A minibinder for a putative 6-pyruvoyl tetrahydrobiopterin synthase

The starting design was a 75-residue minibinder that laid three helices against a largely helical face of its target, the putative 6-pyruvoyl tetrahydrobiopterin synthase of Caenorhabditis elegans. Every structure and binding outcome here was computed, and none was measured.

The target sequence: MFRMPIVTMERVDSFSAAHRLHSEKLSDAENKETFGKCNNSNGHGHNYVWKVKLRGEVDPTSGMVYDLAKLKKEMSLVLDTVDHRNLDKDVEFFKTTVSTSENVAIYMFEKLKSVMSNPSVLYKVTIEETPKNIFTYKGC

The starting binder: QRKTNLELWFELMELLQALQDQEKKIEYFQMLDEKEVELSRMGLSKEEYARRMRPVLEKLIKEVKALIEEEKKQQ

Computed backbone of the complex, before any changes:
């Protein structure tokens, strides 16, 4: 059985967004205790780093796992939904989902997968909230 | 029972993944974003936002399902 080489590739971009960590399932006191300063009603922001890793067979005709120009455009569509926005106010997903970095990773993965020409190669998404706070989602 | 808006959102994401027409994928992706921006600028309560967003999600789901069915007929 012949097997085509499998390669991972990664594209990195960034965005800035404001948010508040607040759960409708918790009382005000519970929110304050759970999220501390991140529960401030004025909100706060991060400069997120978004890393997209694809994994798949190298196409023998093109030599690519995925066209980087296509990936760049598809990532830009997703970035436009969050960049310079308030996640909780401007994004349907975050109306009922706490905007933790875990959930930002899920959102970015699902939105990107929805618009990719070949979503089967989407391997994982990583969100860096800060250089030390790093969150990865693999679709499951 | 009645799906939540979040469940409808995930359903729409799955349908867009399945849609083969790349131009339509992008079109519907952007239609949702444009509506999210429109509603966010209206100063709505969370409840009113949810009520207005629900028919948007339902409409987009119905339309993308119809597009997928049309693709199956052309195969």
């Amino acid at each position: 059985m012949f097997r085509m080489p499998i390669v991972t590739m990664e594209r990195v971009d960034s965005f800035s967004a404001a948010h508040r960590l607040h759960s409708e399932k918790l009382s005000d006191a519970e929110n304050k205790e759970t999220f501390g300063k991140c529960n401030n009603s004025n909100g706060h922001g991060h400069n997120y780093v978004w890393k997209v890793k694809l994994r798949g067979e190298v196409d023998p005709t093109s030599g690519m796992v995925y066209d980087l120009a296509k990936l760049k455009k598809e990532m830009s569509l997703v970035l436009d939904t969050v960049d310079h926005r308030n996640l909780d106010k401007d994004v349907e997903f975050f109306k009922t989902t706490v905007s933790t970095s875990e959930n930002v990773a899920i959102y970015m993965f699902e939105k990107l997968k929805s618009v990719m020409s070949n979503p089967s190669v989407l391997y994982k998404v990583t969100i860096e909230e800060t250089p030390k706070n790093i969150f990865t989602y693999k679709g499951c | 029972q009645r799906k939540t808006n979040l469940e409808l959102w995930f359903e729409l994401m799955e349908l867009l993944q399945a849609l083969q027409d790349q131009e339509k994928k992008i079109e519907y992706f952007q239609m949702l974003d444009e509506k999210e921006v429109e509603l966010s600028r209206m100063g709505l309560s969370k409840e009113e936002y949810a009520r207005r967003m629900r028919p948007v999600l339902e409409k987009l789901i119905k339309e993308v399902k119809a597009l997928i069915e049309e693709e199956k007929k052309q195969q």

On binder helix 1, Leu6, Trp9 and Phe10 gathered around target Phe93, while Met13 lay against target Lys111 and Ser114. On helix 2, Phe29 covered a patch including target Leu77, Val78 and Val115. Helix 3 reached target Glu24, Glu92 and Lys95. Each binder mutant was built on the best design so far, the reference, and compared with it.

Trp9Tyr/Met13Asp/Leu57Ser was flagged for a large predicted loss of affinity. Trp9 had touched target Phe93, Tyr107 and their neighbors, whereas Leu57 only grazed target Glu92. The mutant could not be placed reliably, leaving no new contacts to inspect. Putting a charge where nonpolar Met13 had packed may have been costly, but no mutation was isolated.

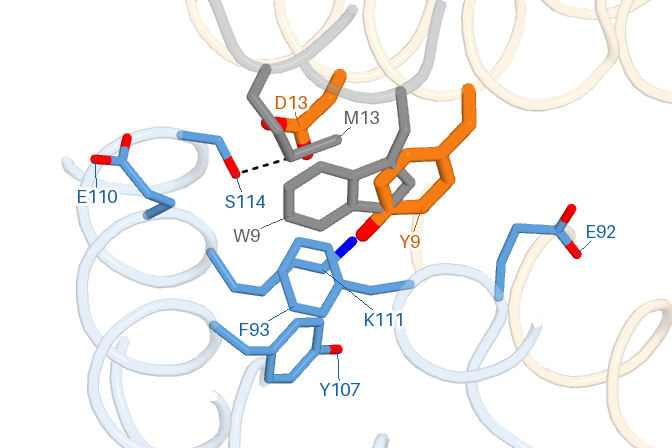
Trp9Tyr and Met13Asp near target Phe93, Tyr107 and Lys111, with old side chains gray, new ones orange and target residues blue. These views use one predicted model apiece and draw its polar contacts as dashes; the discussion ignores those that don't recur across predictions.

Under Gln17Arg/Lys25Arg/Phe29His, predicted affinity went down. Arg17 formed a salt bridge with target Glu110 but sat near the like charge of target Lys113. Arg25 lost the lysine's packing on target Val115, and His29 traded some of the phenylalanine's packing for hydrogen bonds.

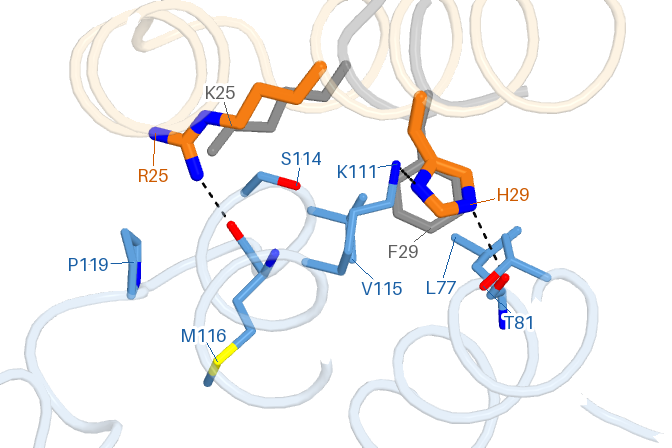
Phe29His and Lys25Arg near target Leu77, Lys111 and Val115.

The Gln17Trp/Val37Gln/Ser40Asn mutations compromised predicted affinity. Trp17 added packing on target Pro119, Gln37 settled against target Arg85, and Asn40 hydrogen-bonded to target Lys95. Packing lost at binder Trp9, Met13 and Gln30 may have offset these additions, though the contacts gave no clear explanation.

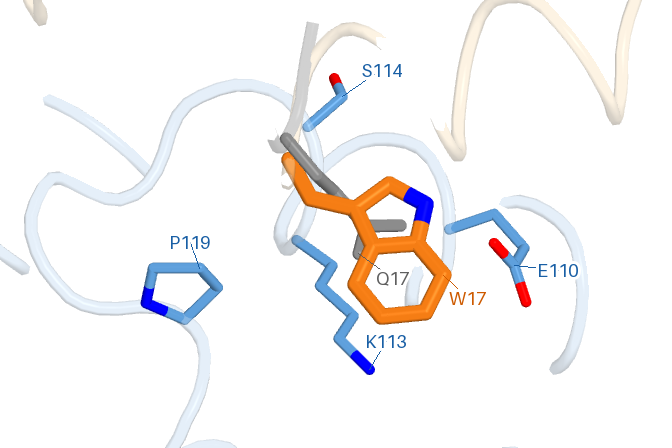
Gln17Trp near target Lys113 and Pro119.

For Trp9Ile/Val37Tyr, the computed binding verdict was neutral. Of the tryptophan's broad footprint, Ile9 kept only target Glu92, while Tyr37 leaned on target Arg85, which valine had merely brushed. Either one mutation compensated for the other, or the tryptophan mattered less than its size suggested.

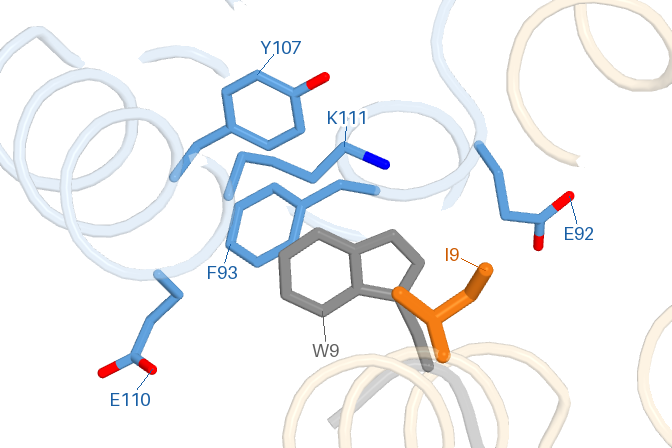
Trp9Ile near target Glu92, Phe93 and Tyr107.

Gln17Arg/Gln30Lys/Lys46Arg registered as no real change in predicted affinity. Arg17 again met both attraction from target Glu110 and a like charge at target Lys113. Lys30 eased away from target Leu77, and Arg46 preserved the salt bridge to target Glu24.

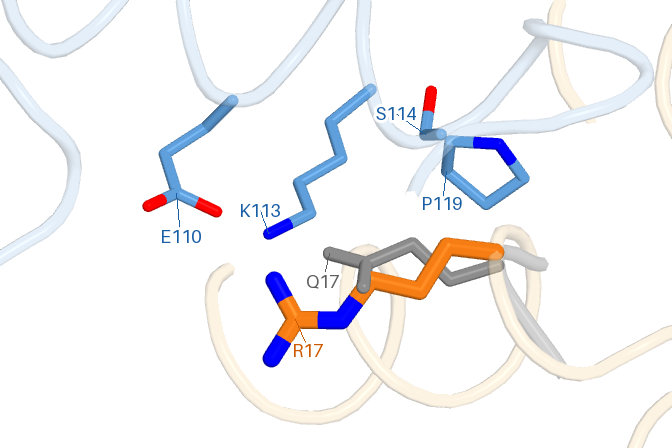
Gln17Arg near target Glu110 and Lys113.

Under Gln30Leu/Ser40Ala, modelled affinity held steady. Leu30 scarcely reached target Leu77, and Ala40 stayed against target Asp90 without the serine's hydrogen bond. Neither original interaction appeared essential.

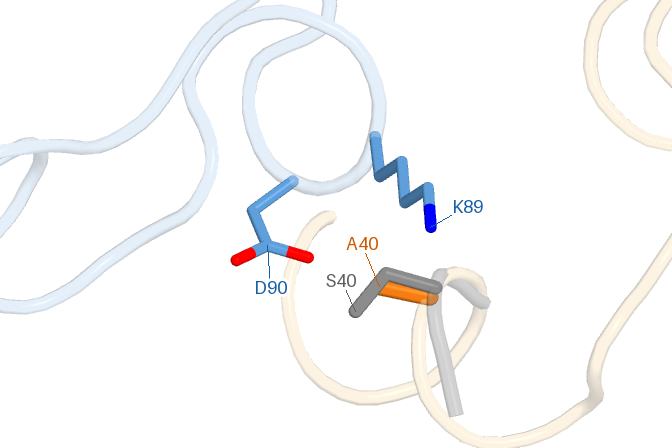
Ser40Ala near target Lys89 and Asp90.

The Leu6Val/Gln17Arg/Lys25Arg mutations weakened predicted binding. The shorter Val6 nearly lost target Phe93, Arg17 kept its mixed electrostatics, and Arg25 again gave up target Val115. Since Arg17 had also appeared in a neutral mutant, the lost packing at positions 6 and 25 seemed the likelier cause.

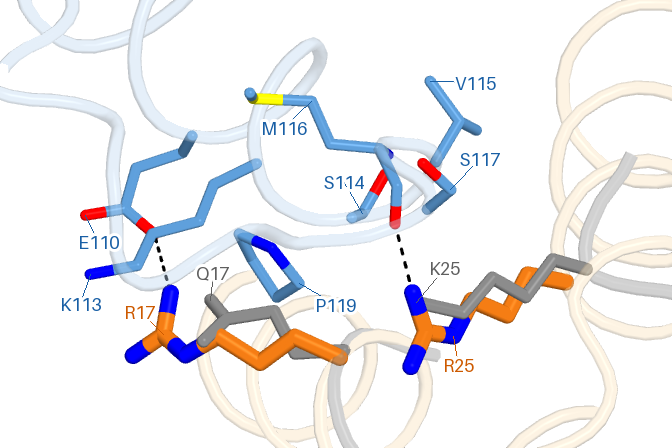
Gln17Arg and Lys25Arg near target Glu110, Lys113 and Val115.

For Gln22Tyr, the predicted binding verdict was favorable. On helix 2, glutamine had hydrogen-bonded to the backbone of target Val115 and touched target Ser117. Tyrosine instead hydrogen-bonded to target Glu74 and packed against target Glu74, Met116 and Ser117. A ring tipped with a hydroxyl plausibly suited this span between a target helix and loop. The mutant became the reference.

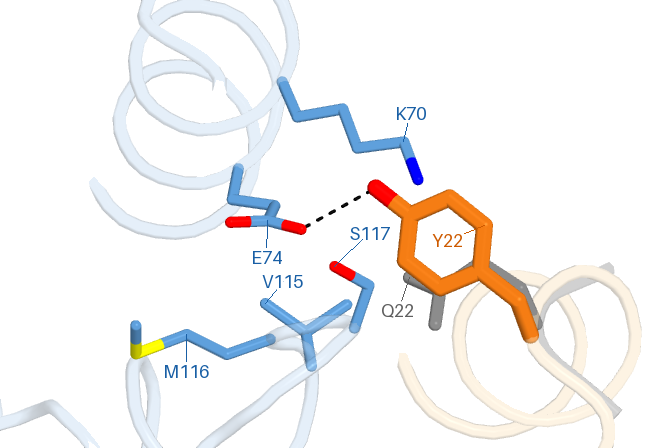
Gln22Tyr near target Glu74, Met116 and Ser117.

Ser40Tyr drew a flag for a predicted affinity loss. Serine had rested on target Asp90, and the ring reached target Lys89 as well, but binder Lys25 lost its hydrogen bond to the backbone of target Met116. Bulk at one end of helix 2 may have disturbed the other.

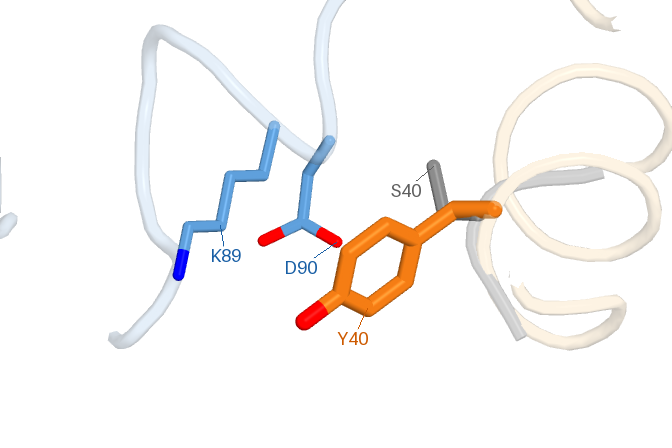
Ser40Tyr near target Lys89 and Asp90.

Under Tyr49Phe/Ala50Ser, predicted affinity rose slightly. On helix 3, Phe49 lay against target Glu92 and Lys95 as tyrosine had, and Ser50 only skimmed them. The gain may have been indirect, since hydrogen bonds appeared from binder Asn5 to target Glu92 and from binder Ser40 to target Asp90. Both mutations were carried forward.

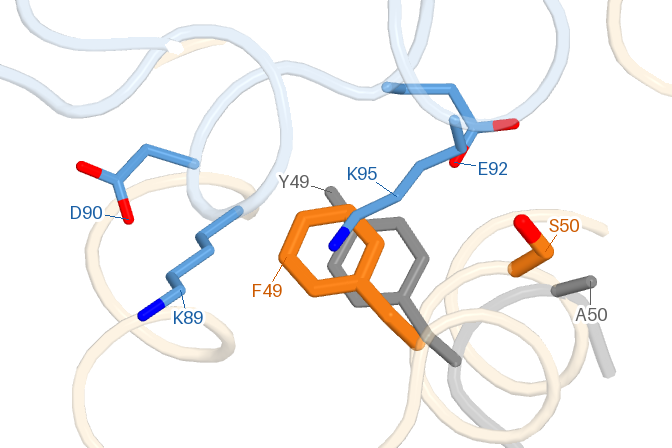
Tyr49Phe and Ala50Ser near target Glu92 and Lys95.

The Gln17Ala/Tyr22Gln/Phe49Tyr mutations spared predicted affinity. Ala17 lost target Pro119, Gln22 returned from target Glu74 to the backbone of target Val115, and Tyr49 packed as phenylalanine had. The contacts did not explain why giving up Tyr22 carried no apparent cost.

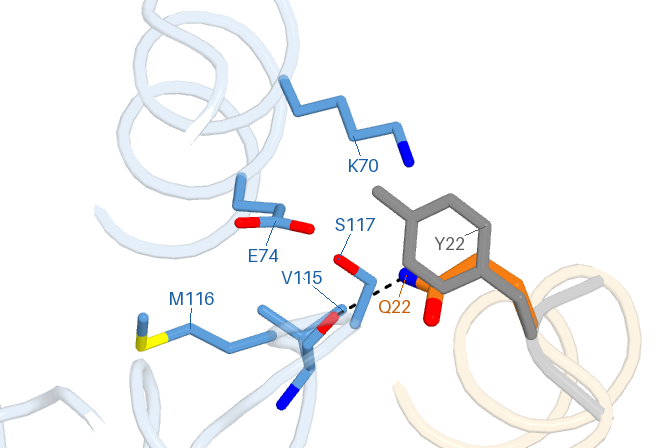
Tyr22Gln near target Glu74 and Val115.

With Gln17Ala/Tyr22Gln, the computed verdict was also neutral. Both residues repeated those contacts, this time with Phe49 retained, so Tyr49 was unlikely to have masked a loss. The value of Tyr22 perhaps depended on the surrounding sequence.

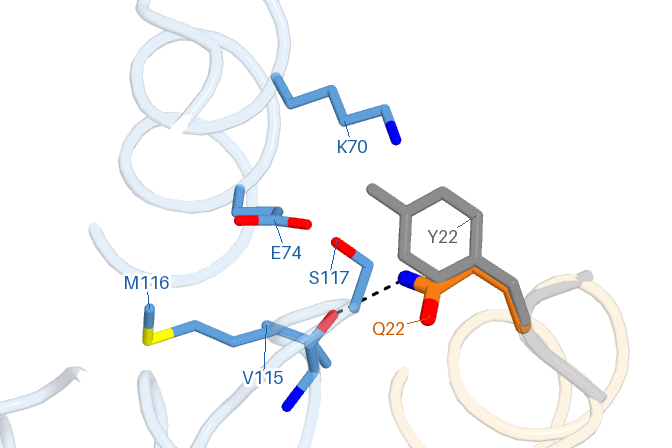
Tyr22Gln near target Lys70, Glu74 and Ser117.

Phe10Tyr/Gln17Pro/Asp33Asn was flagged for a slight predicted gain. Tyr10 kept target Phe93 but let go of target Ile106 and Glu110. The compact ring of Pro17 added target Ser114 to its contacts with target Lys113 and Pro119. Asn33 exchanged a salt bridge with target Arg85 for a hydrogen bond to target Lys111. No single mutation could take the credit, and all three entered the reference.

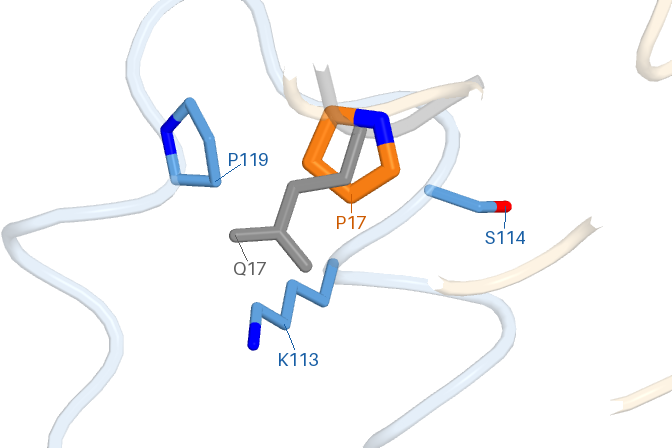
Gln17Pro near target Lys113, Ser114 and Pro119.

Under Tyr22Gln/Asn33Val/Ser40Ala, predicted affinity fell. The mutations removed hydrogen bonds to target Glu74, Lys111 and Asp90, respectively. Gln22 and Ala40 had each been tolerated in earlier mutants, which pointed toward Val33 or a cumulative loss along helix 2.

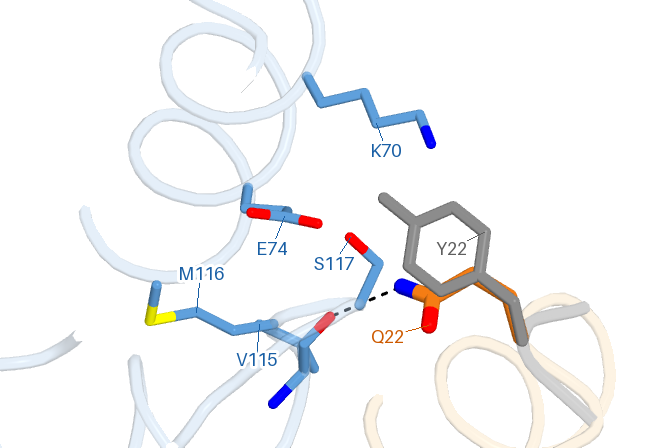
Tyr22Gln near target Glu74, Val115 and Ser117.

The Gln30Lys/Asn33Val/Phe49Tyr mutations reduced modelled affinity. Position 30 remained marginal, and Tyr49 gained a hydrogen bond to the backbone of target Asp90. Val33 still touched target Thr81 but could not hydrogen-bond to target Lys111. Its presence in both weaker mutants suggested that a branched, nonpolar side chain fitted this polar spot poorly.

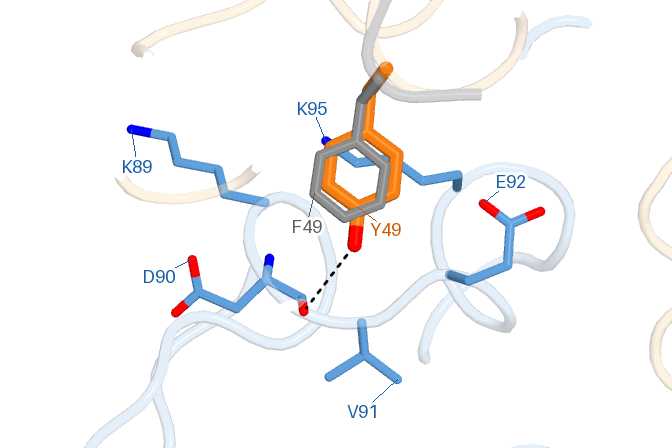
Phe49Tyr near target Asp90, Glu92 and Lys95.

For Tyr10Phe/Gln30Lys, the predicted binding verdict was neutral. Phe10 regained target Ile106 and Glu110, and Lys30 rested on target Leu77. Binder Asn33 lost its hydrogen bond here too, so that bond alone probably did not explain the valine results.

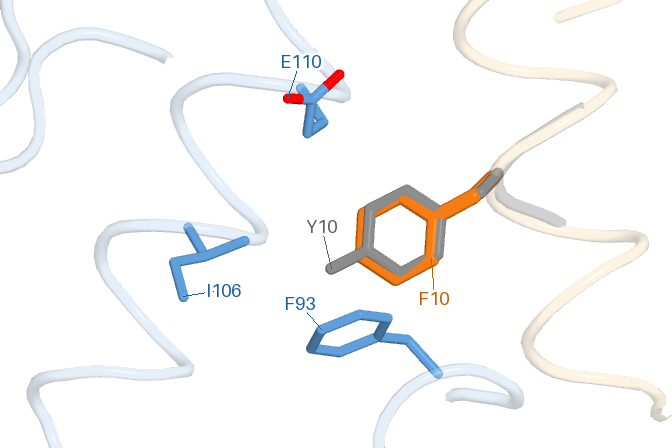
Tyr10Phe near target Phe93, Ile106 and Glu110.

Phe49Tyr by itself registered no appreciable change in predicted affinity. The ring stayed on target Glu92 and Lys95, and a new hydrogen bond to the backbone of target Asp90 brought no evident benefit. Either aromatic seemed to serve.

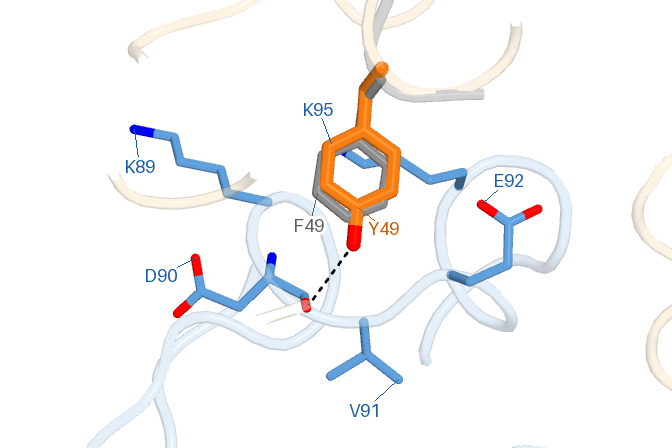
Phe49Tyr beside target Asp90, Val91 and Glu92.

Under Tyr10Phe/Ser50Gln, computed affinity stayed level. Phe10 touched only target Phe93, as tyrosine had, while the longer Gln50 made firmer contact with target Lys95. The hydroxyl at position 10 again looked dispensable.

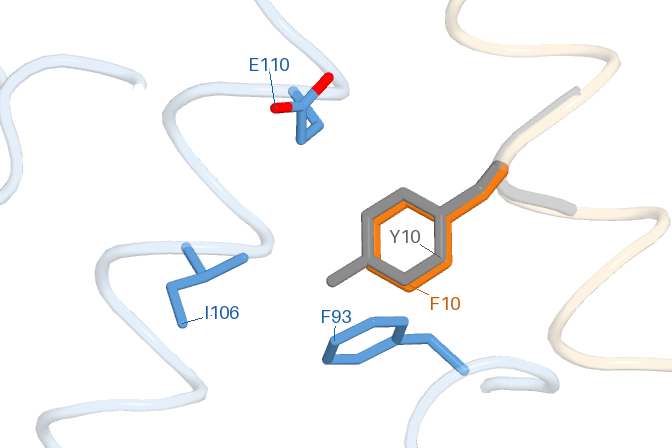
Tyr10Phe beside target Phe93 and Ile106.

The Ile26Val/Phe29Glu mutations left predicted affinity intact. Val26 settled on target Val115, which isoleucine had only grazed. Glu29 abandoned target Leu77 and Val78 but formed a salt bridge with target Lys111 and a hydrogen bond to target Ser114. Those polar partners may have repaid the lost hydrophobic packing.

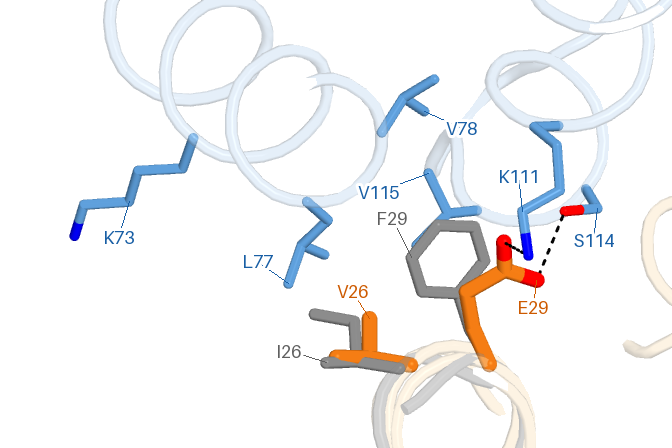
Phe29Glu and Ile26Val near target Leu77, Lys111, Ser114 and Val115.

The best design overall therefore carried Phe10Tyr/Gln17Pro/Gln22Tyr/Asp33Asn/Tyr49Phe/Ala50Ser. It was predicted to bind far better than the start, with a confidently modelled interface.

Its sequence: QRKTNLELWYELMELLPALQDYEKKIEYFQMLNEKEVELSRMGLSKEEFSRRMRPVLEKLIKEVKALIEEEKKQQ

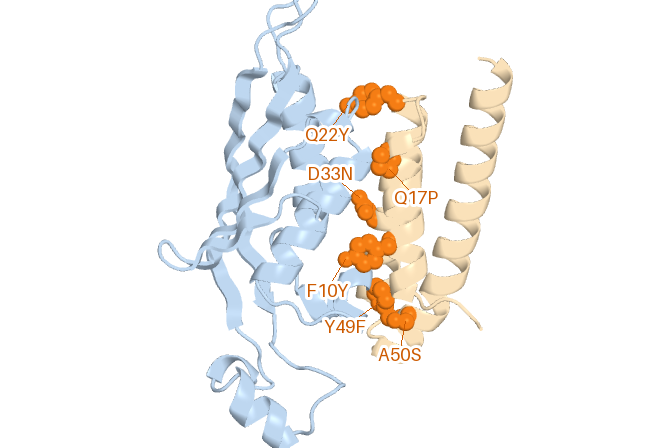
The whole final complex, with the target pale blue, the binder pale orange and side chains that differ from the start as orange spheres.

So what did this target want from a binder? On helix 1, the predictions favored Leu6 and either Phe or Tyr at position 10 against target Phe93, with Trp9 and Met13 lying along target Glu110 and Lys111, although isoleucine replaced the tryptophan in one neutral combination. Proline at 17 accompanied a small gain, while arginine and tryptophan there never did.

On helix 2, they favored Tyr22 reaching target Glu74, the only gain traced to one mutation, though it could be given up alongside Gln17Ala. They also favored lysine at 25 beside target Val115, a polar residue at 33 and a small one at 40 against target Asp90. Position 29 accepted an aromatic ring or, together with Val26, a glutamate paired with target Lys111. On helix 3, the best designs kept a positive residue at 46 facing target Glu24 and an aromatic at 49.

The clearest thing to avoid was the bulk of tyrosine at 40. On the evidence of combined mutations only, the predictions also disfavored arginine at 25, valine at 33 and, most strongly, Trp9Tyr/Met13Asp/Leu57Ser.